Scientist: The target is the alpha-L-arabinofuranosidase B arabinose-binding domain-containing protein from Streptomyces.

Target sequence: MVEMVNLQSFNRQDMYIQSHNFEGELNPFDPNRKSRFVFQVERGNAFDGTETAPTVRFKSVRLDEGNFYLRHRNFRLYLEAWNPPAPVDGFLDDSLYFLRGGKAGNVDAGWVSLQSFNFRDRWIRHRDYHVYVESLGVNPASAKEDATFKMVPTSWFFLEP

Starting minibinder: MEYYKEKRKEKLEKQLKSSDKELVKENPEELEIFKKKHPNLSKEEAIKKFLKEFKKQLKLELEDLEDD

Predicted starting complex, target first:
């Protein structure tokens, strides 16, 4: 069975990352638009400079024919196609994130943070209902909470865990 | 961009035109999830209810894609 998740915000727990107009946004879950909020998780491992650590990529279930992934571009999160045989312009690194314990919350409760593979000081976070890949040291004290999410198991068929 | 939306639309429309037998055959994991959520239904009742809900979701996905 393919692993599919919603990405629930830690500090806005009624809200989830969705792809809308090919941009990452933070919005309340909409049961009439479930596939916007569902991502297929592709797990891997990568060397982080000290050890091999777990990684993830998030693939759209909505536009699955085009291999669309969440990736950063100019430090905003977008949904973009990876089109072989020319995966140039850094797409593979831009779409790759280390799966780390949450900058906030309790890891035992499932809270995680997603560190950019190619910009190691930057993390997936929400701000003003948009999703960015930013350093947490340049933002208000809540930046660690903004960068914390839960990967909640789900299915595009609307089945909840 | 528009190409992939059309590809997804074609897939959804094909699924909506598929026979019940084809939908069950092509979506075994989704049916299994549904059965686990409804353990008191007989196999035949579970399949019937699954198909009704699955087709409802396919229609919602198609509508959402066209609104985008």
């Amino acid at each position: 069975m393919v692993e599919m998740v919603n990405l629930q915000s830690f500090n806005r727990q009624d809200m989830y990352i969705q792809s809308h107009n090919f941009e990452g946004e933070l919005n309340p879950f909409d049961p009439n638009r479930k596939s916007r909020f569902v991502f297929q998780v592709e797990r891997g491992n990568a060397f982080d400079g000290t050890e091999t650590a777990p990684t993830v990529r998030f693939k759209s279930v909505r536009l699955d024919e085009g291999n669309f992934y969440l990736r950063h571009r100019n430090f905003r999160l977008y949904l973009e196609a990876w089109n072989p045989p020319a995966p140039v312009d850094g797409f593979l690194d831009d779409s790759l994130y280390f799966l780390r314990g949450g900058k906030a919350g309790n890891v035992d409760a499932g809270w995680v943070s997603l560190q950019s593979f190619n910009f190691r000081d930057r993390w997936i976070r929400h701000r003003d209902y948009h999703v960015y890949v930013e350093s947490l040291g340049v933002n208000p004290a809540s930046a660690k909470e903004d960068a914390t999410f839960k990967m909640v198991p789900t299915s595009w068929f609307f089945l909840e865990p | 961009m528009e190409y992939y939306k059309e590809k997804r639309k074609e897939k959804l429309e094909k699924q909506l035109k598929s026979s019940d037998k084809e939908l069950v055959k092509e979506n075994p994991e989704e049916l299994e999830i549904f059965k686990k959520k409804h353990p008191n239904l007989s196999k035949e009742e579970a399949i019937k209810k699954f198909l009704k809900e699955f087709k409802k979701q396919l229609k919602l996905e198609l509508e959402d894609l066209e609104d985008d």

Colleague: All structures and binding effects here are computed predictions, with no experimental measurements behind them.

Scientist: What does K11R/F34I do? Binder K11, in helix 1, forms a salt bridge with target D64, and F34, in helix 3, grazes target L159.

Colleague: Predicted binding is essentially unchanged, so the starting design remains the incumbent. R11 bridges to target D64 and E65, and I34 packs on target F158, without evident benefit.

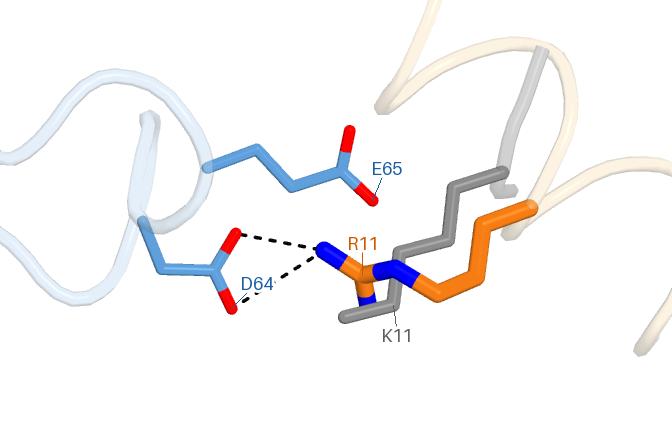
K11R beside target D64 and E65, with the old side chain gray, the new one orange and target residues blue. In every panel, a dashed line is a polar contact in that particular model; some don't hold up in repeat predictions, and the text doesn't count them.

Scientist: And R8Y? This helix 1 arginine pairs with target D64, lies against target R62 and hydrogen-bonds to its backbone.

Colleague: The modelled interface improves, and this mutant becomes the incumbent. Y8 packs on target R62 and L63, while binder E61 gains a salt bridge to R62. A neutral ring probably suits that arginine better than another positive charge does.

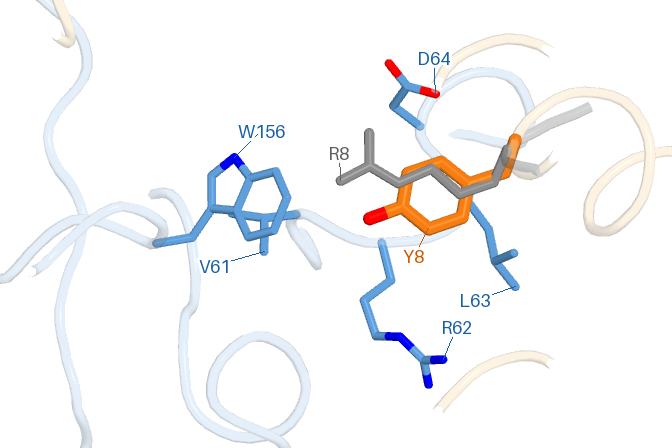
R8Y near target R62, L63 and D64.

Scientist: What about L60T, in helix 4, where the leucine rests on target N32?

Colleague: The prediction hardly moves, and the incumbent stays. Threonine keeps that contact, suggesting that leucine's greasy bulk is dispensable here.

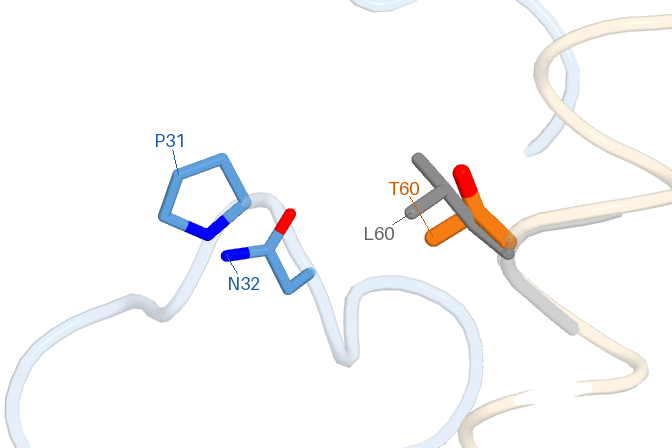
L60T beside target P31 and N32.

Scientist: F54I/L65V also changes helix 4. F54 packs on target F157, while L65 just brushes target R62 and L63.

Colleague: That is a predicted gain, and both swaps carry forward. I54 has no steady contact, but V65 packs on target R62. Binder E53 now pairs with target K34, and binder D68 hydrogen-bonds to the target's N21 backbone. The helix may sit better, though neither swap can be credited alone.

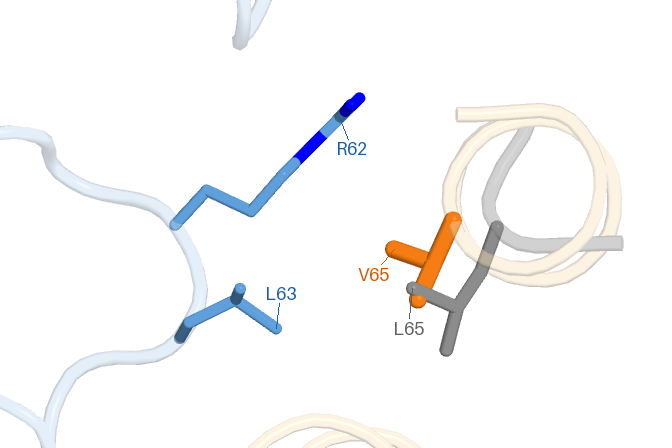
L65V beside target R62 and L63.

Scientist: How does Y8F/I54F/D68E fare? Y8 lies on target R62 and L63, I54 has no regular partner, and the terminal D68 contacts target N21, R36 and R62.

Colleague: It is predicted to bind worse. F8 additionally reaches target W156, and F54 meets target F157 and F158. However, E68 keeps only the R62 salt bridge, and binder E53 loses target K34. Those polar losses may outweigh the aromatic packing.

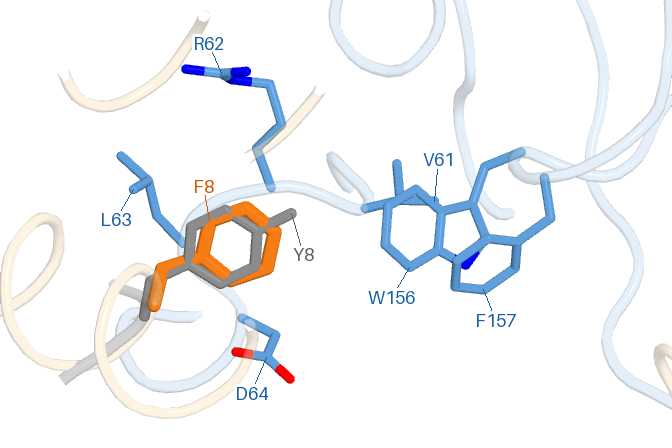
Y8F near target R62, L63 and W156.

Scientist: Consider E29A/E30Y/D64E. In helix 3, E29 touches target M1 and E30 skims target W156 and L159. Binder D64, in helix 4, pairs with target R33, R36 and R62.

Colleague: The predicted loss is large, and no reliable binding pose emerges. A longer acid might fit the arginine cluster poorly, but either helix 3 swap could also be responsible.

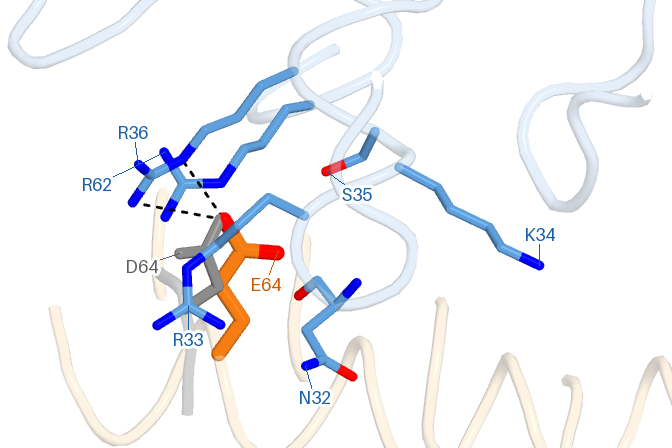
Binder D64E near target R33, R36 and R62.

Scientist: What happens with Y8R/E53Q/I54F? Y8 packs on target R62 and L63, E53 pairs with target K34, and I54 lacks a steady contact.

Colleague: The modelled interface deteriorates sharply, and the binder shifts. R8 hydrogen-bonds to the target backbone but puts positive charge close to target R62. Q53 loses the salt bridge, while F54 packs on target W156 and F157. Charge repulsion plausibly contributes.

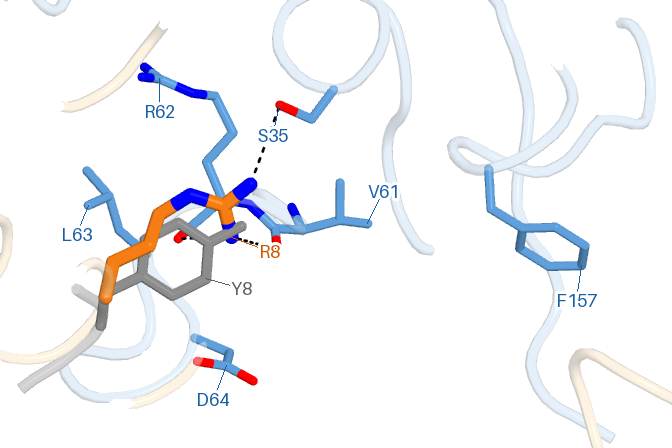
Y8R near target V61, R62 and L63.

Scientist: And I54F/Q57E/L58F, all in helix 4? I54 has no regular partner, Q57 lies against target K34, F157 and F158, and L58 touches that same F158.

Colleague: This is expected to hurt. Both new rings pack on target F157, and neither reaches F158. E57 pairs with target K34 as binder E53 lets go, so the salt bridge may simply have moved.

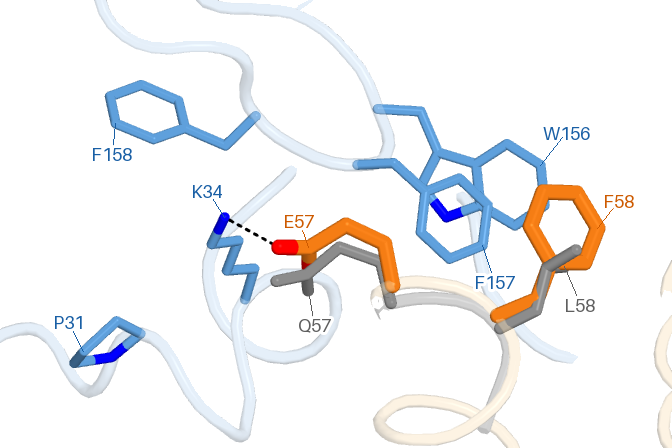
Q57E and L58F near target K34, F157 and F158.

Scientist: What of M1L/K5M/F34M? The binder's N-terminal M1 rests on target F22 and F68, K5 in helix 1 touches target L63, and F34 makes no lasting contact.

Colleague: It is predicted to bind far worse. The swapped positions keep the same partners, or none, so their contacts don't explain it. Elsewhere, binder V65 loses target R62, and D68 loses target N21 and R36.

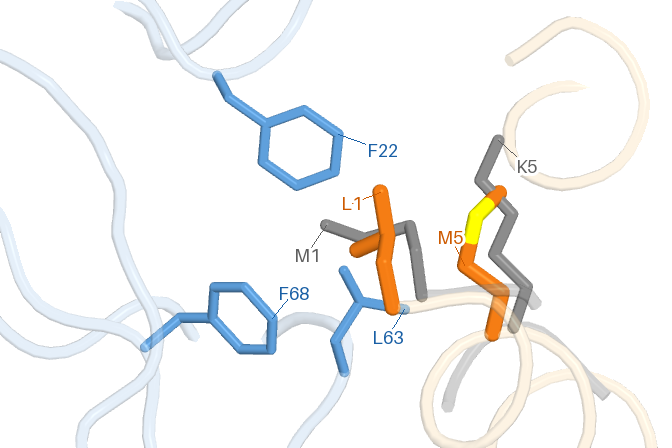
M1L and K5M near target F22, L63 and F68.

Scientist: How about Y8D alone, replacing the ring that lies on target R62 and L63?

Colleague: That is predicted to diminish binding severely, leaving no trustworthy pose. Aspartate might seem a match for arginine, but it probably offers too little packing surface and could repel the nearby target D64.

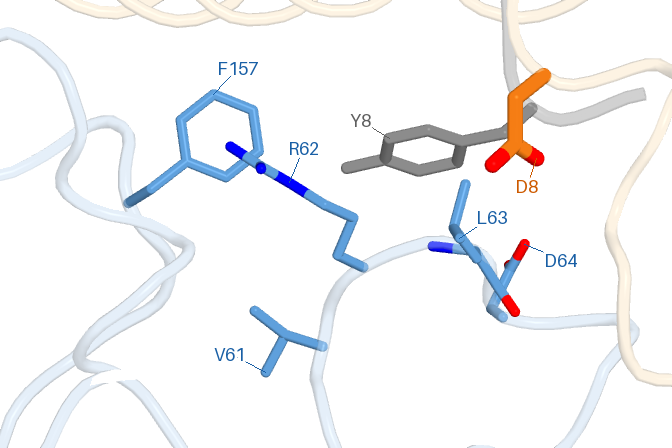
Y8D overlaid on the incumbent's pose, near target R62, L63 and D64.

Scientist: Take K11N/I33Q/D68V. K11 pairs with target D64, I33 in helix 3 grazes target S155, and D68 engages target N21, R36 and R62.

Colleague: The result is a predicted loss. Q33 packs on target S155. V68 packs on target F22, R62 and L63 and makes backbone hydrogen bonds with N21 and F22. The salt bridges from binder positions 11 and 68 are gone, though, and these contacts apparently don't compensate.

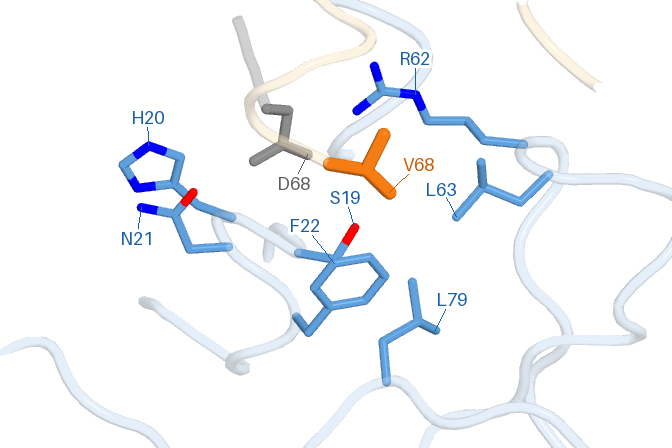
D68V near target N21, F22, R62 and L63.

Scientist: What does E53P/I54P/D68I do? E53 pairs with target K34, I54 has no steady contact, and D68 meets target N21, R36 and R62.

Colleague: It is expected to hurt badly, and the binder finds no dependable pose. Proline cannot donate a backbone hydrogen bond, so adjacent prolines probably disrupt helix 4. Removing the terminal acidic side chain may add to the damage.

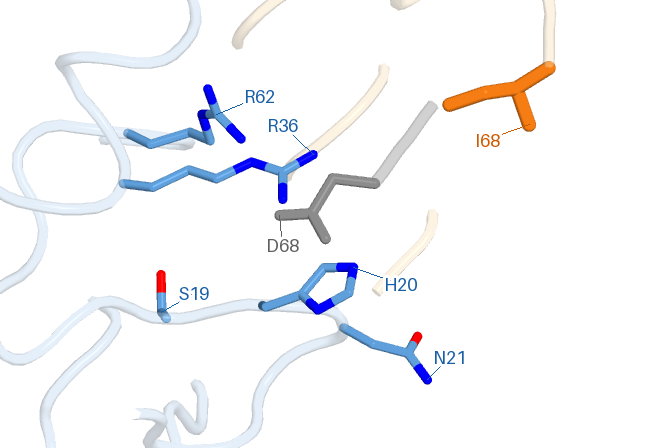
D68I overlaid on the incumbent's pose, near target N21, R36 and R62.

Scientist: And Q15M/E29H/I33F? Q15, in helix 1, has no regular partner, E29 touches target M1, and I33 only brushes target S155.

Colleague: Together they are predicted to boost binding, giving a new incumbent. M15 packs on target W156. H29 meets target V2, M4 and S155 and hydrogen-bonds to the T154 backbone, while F33 covers target P153 through S155. Binder Y8 and L12 also engage W156, and binder E30 bonds to S155. Fuller coverage of this loop probably helps, though no swap is isolated.

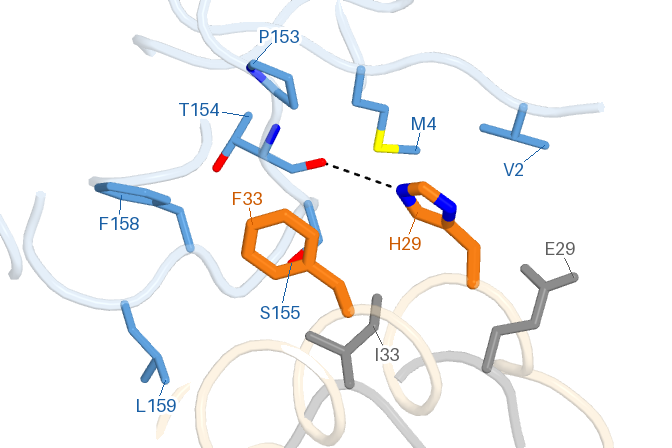
E29H and I33F near target V2, M4, P153, T154 and S155.

Scientist: What about H38N/E53Q/I54F? H38, in the loop before helix 4, skims target L159. E53 now packs on that leucine, and I54 on target F157.

Colleague: The modelled interface improves, and all three swaps join the incumbent. N38 touches target P161, Q53 keeps L159, and F54 spans target W156, F157 and L159. Earlier mutants restoring F54 were predicted losses, so its value may depend on the surroundings. Here, too, E53 had no salt bridge to forfeit.

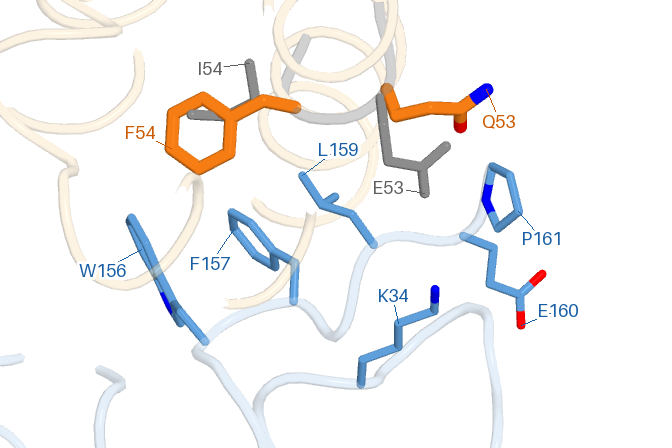
I54F and E53Q near target W156, F157 and L159.

Scientist: How does Q57E/E61T fare? Q57 packs on target K34, F157 and L159. E61, also in helix 4, hydrogen-bonds to target S35, pairs with R62 and touches F157.

Colleague: A large predicted loss follows. E57 gains a salt bridge to target K34 but loses L159, and T61 keeps only F157. Threonine is probably ill-suited, being short and uncharged.

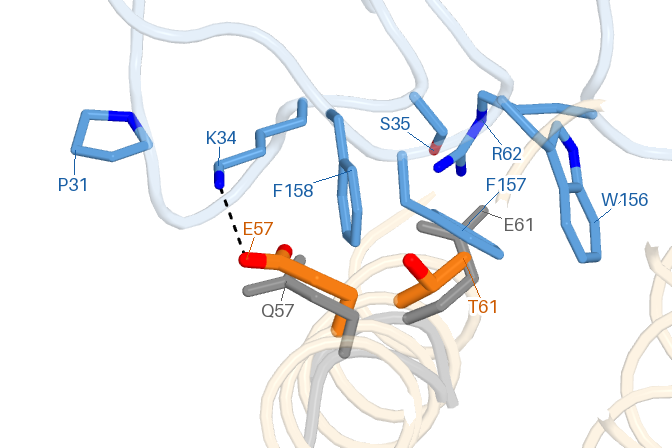
Q57E and E61T near target K34, S35, R62 and F157.

Scientist: And E61F by itself, replacing that glutamate against target S35, R62 and F157?

Colleague: This mutant is predicted to bind much worse. The ring packs on target K34, S35 and W156 but offers no hydrogen bond or salt bridge. As a lone swap, it strongly suggests that this spot needs glutamate's polar chemistry more than bulk.

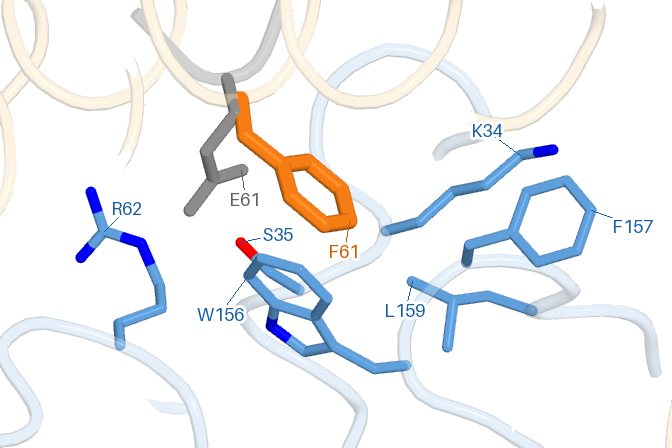
E61F near target K34, S35, R62 and W156.

Scientist: Consider Y8K/E30N/N38H. Y8 packs on target R62, L63 and W156 and hydrogen-bonds to the tryptophan. E30 bonds to target S155 and the W156 and F157 backbone, and N38 touches target P161.

Colleague: The modelled interface deteriorates greatly. K8 bonds to the target's V61 backbone and stays on R62, but loses L63 and W156. N30 drops the F157 bond, and H38 merely grazes target E160. A looser hold on the C-terminal loop is a likely cause.

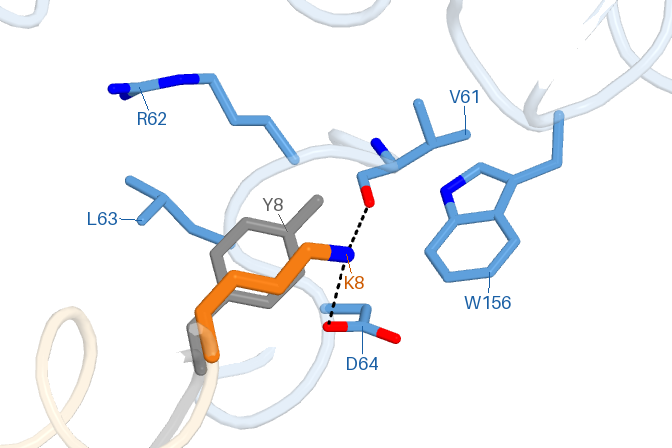
Y8K near target V61, R62, L63 and W156.

Scientist: What happens with K11N/F50I? K11 pairs with target D64, and F50, in helix 4, rests on target L159.

Colleague: It is expected to hurt substantially. N11 hardly reaches target D64, I50 has no steady contact, and binder Y8 loses its hydrogen bond to target W156. Losing either the charge or the ring could be to blame.

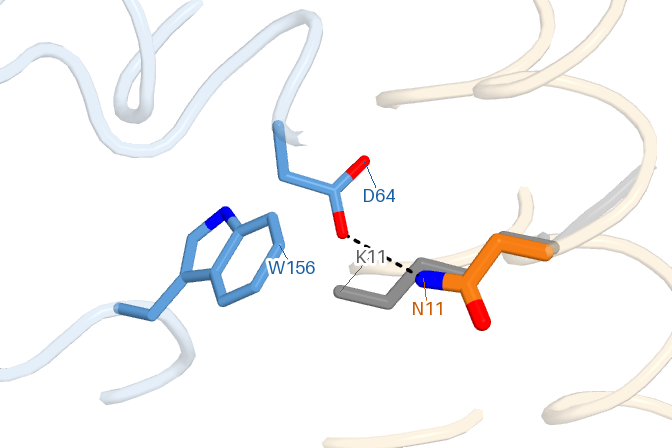
K11N near target D64 and W156.

Scientist: And K7P/E30P/F33V? K7, in helix 1, touches target E65. E30 bonds along target S155 to F157, and F33 covers target P153 through S155, plus F158.

Colleague: The predicted loss is severe, with no credible pose. The prolines may distort helices 1 and 3, P30 cannot supply glutamate's side-chain hydrogen bonds, and valine offers less surface than phenylalanine.

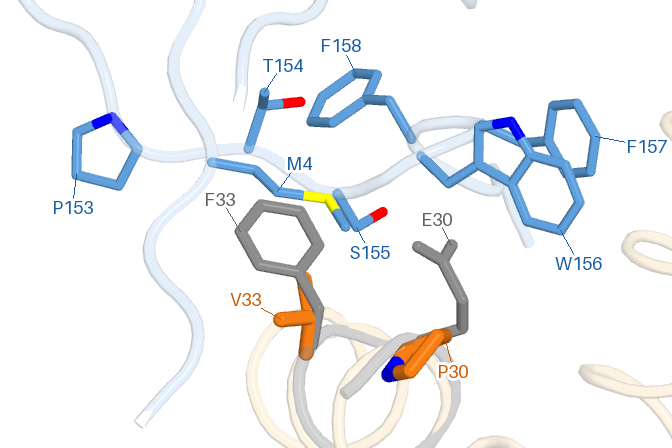
E30P and F33V overlaid on the incumbent's pose, near target P153 through F158.

Scientist: Which design comes out best overall?

Colleague: The one carrying R8Y/Q15M/E29H/I33F/H38N/E53Q/L65V, with position 54 back to phenylalanine. It is predicted to bind far better than the start, with a confidently modelled interface.

Final sequence: MEYYKEKYKEKLEKMLKSSDKELVKENPHELEFFKKKNPNLSKEEAIKKFLKQFKKQLKLELEDVEDD

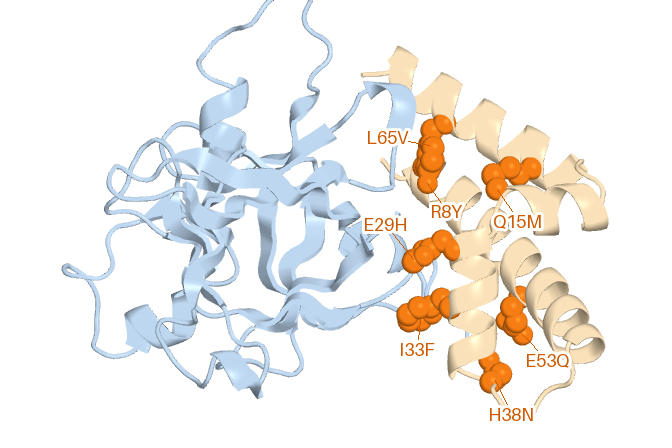
The final complex, with the target pale blue, the binder pale orange and side chains that differ from the start as orange spheres.

Scientist: So what does this target want from a binder?

Colleague: The predictions favor covering its largely hydrophobic C-terminal loop, P153 to P161. Binder Y8, L12, M15, F54 and L58 surround target W156, while F33, F34 and F50 cover neighboring residues. H29 and E30 supply hydrogen bonds to the loop's backbone.

They also favor complementary charges: binder E61 at target S35 and R62, binder D64, D67 and D68 at the cluster of target R33, R36 and R62, and binder K11 or R11 opposite target D64. The clearest evidence supports tyrosine at binder position 8 and glutamate at 61, since most other preferences come from combined swaps.

The models argue against charge at position 8, prolines within helices, and trading the established salt bridges for extra hydrophobic contact.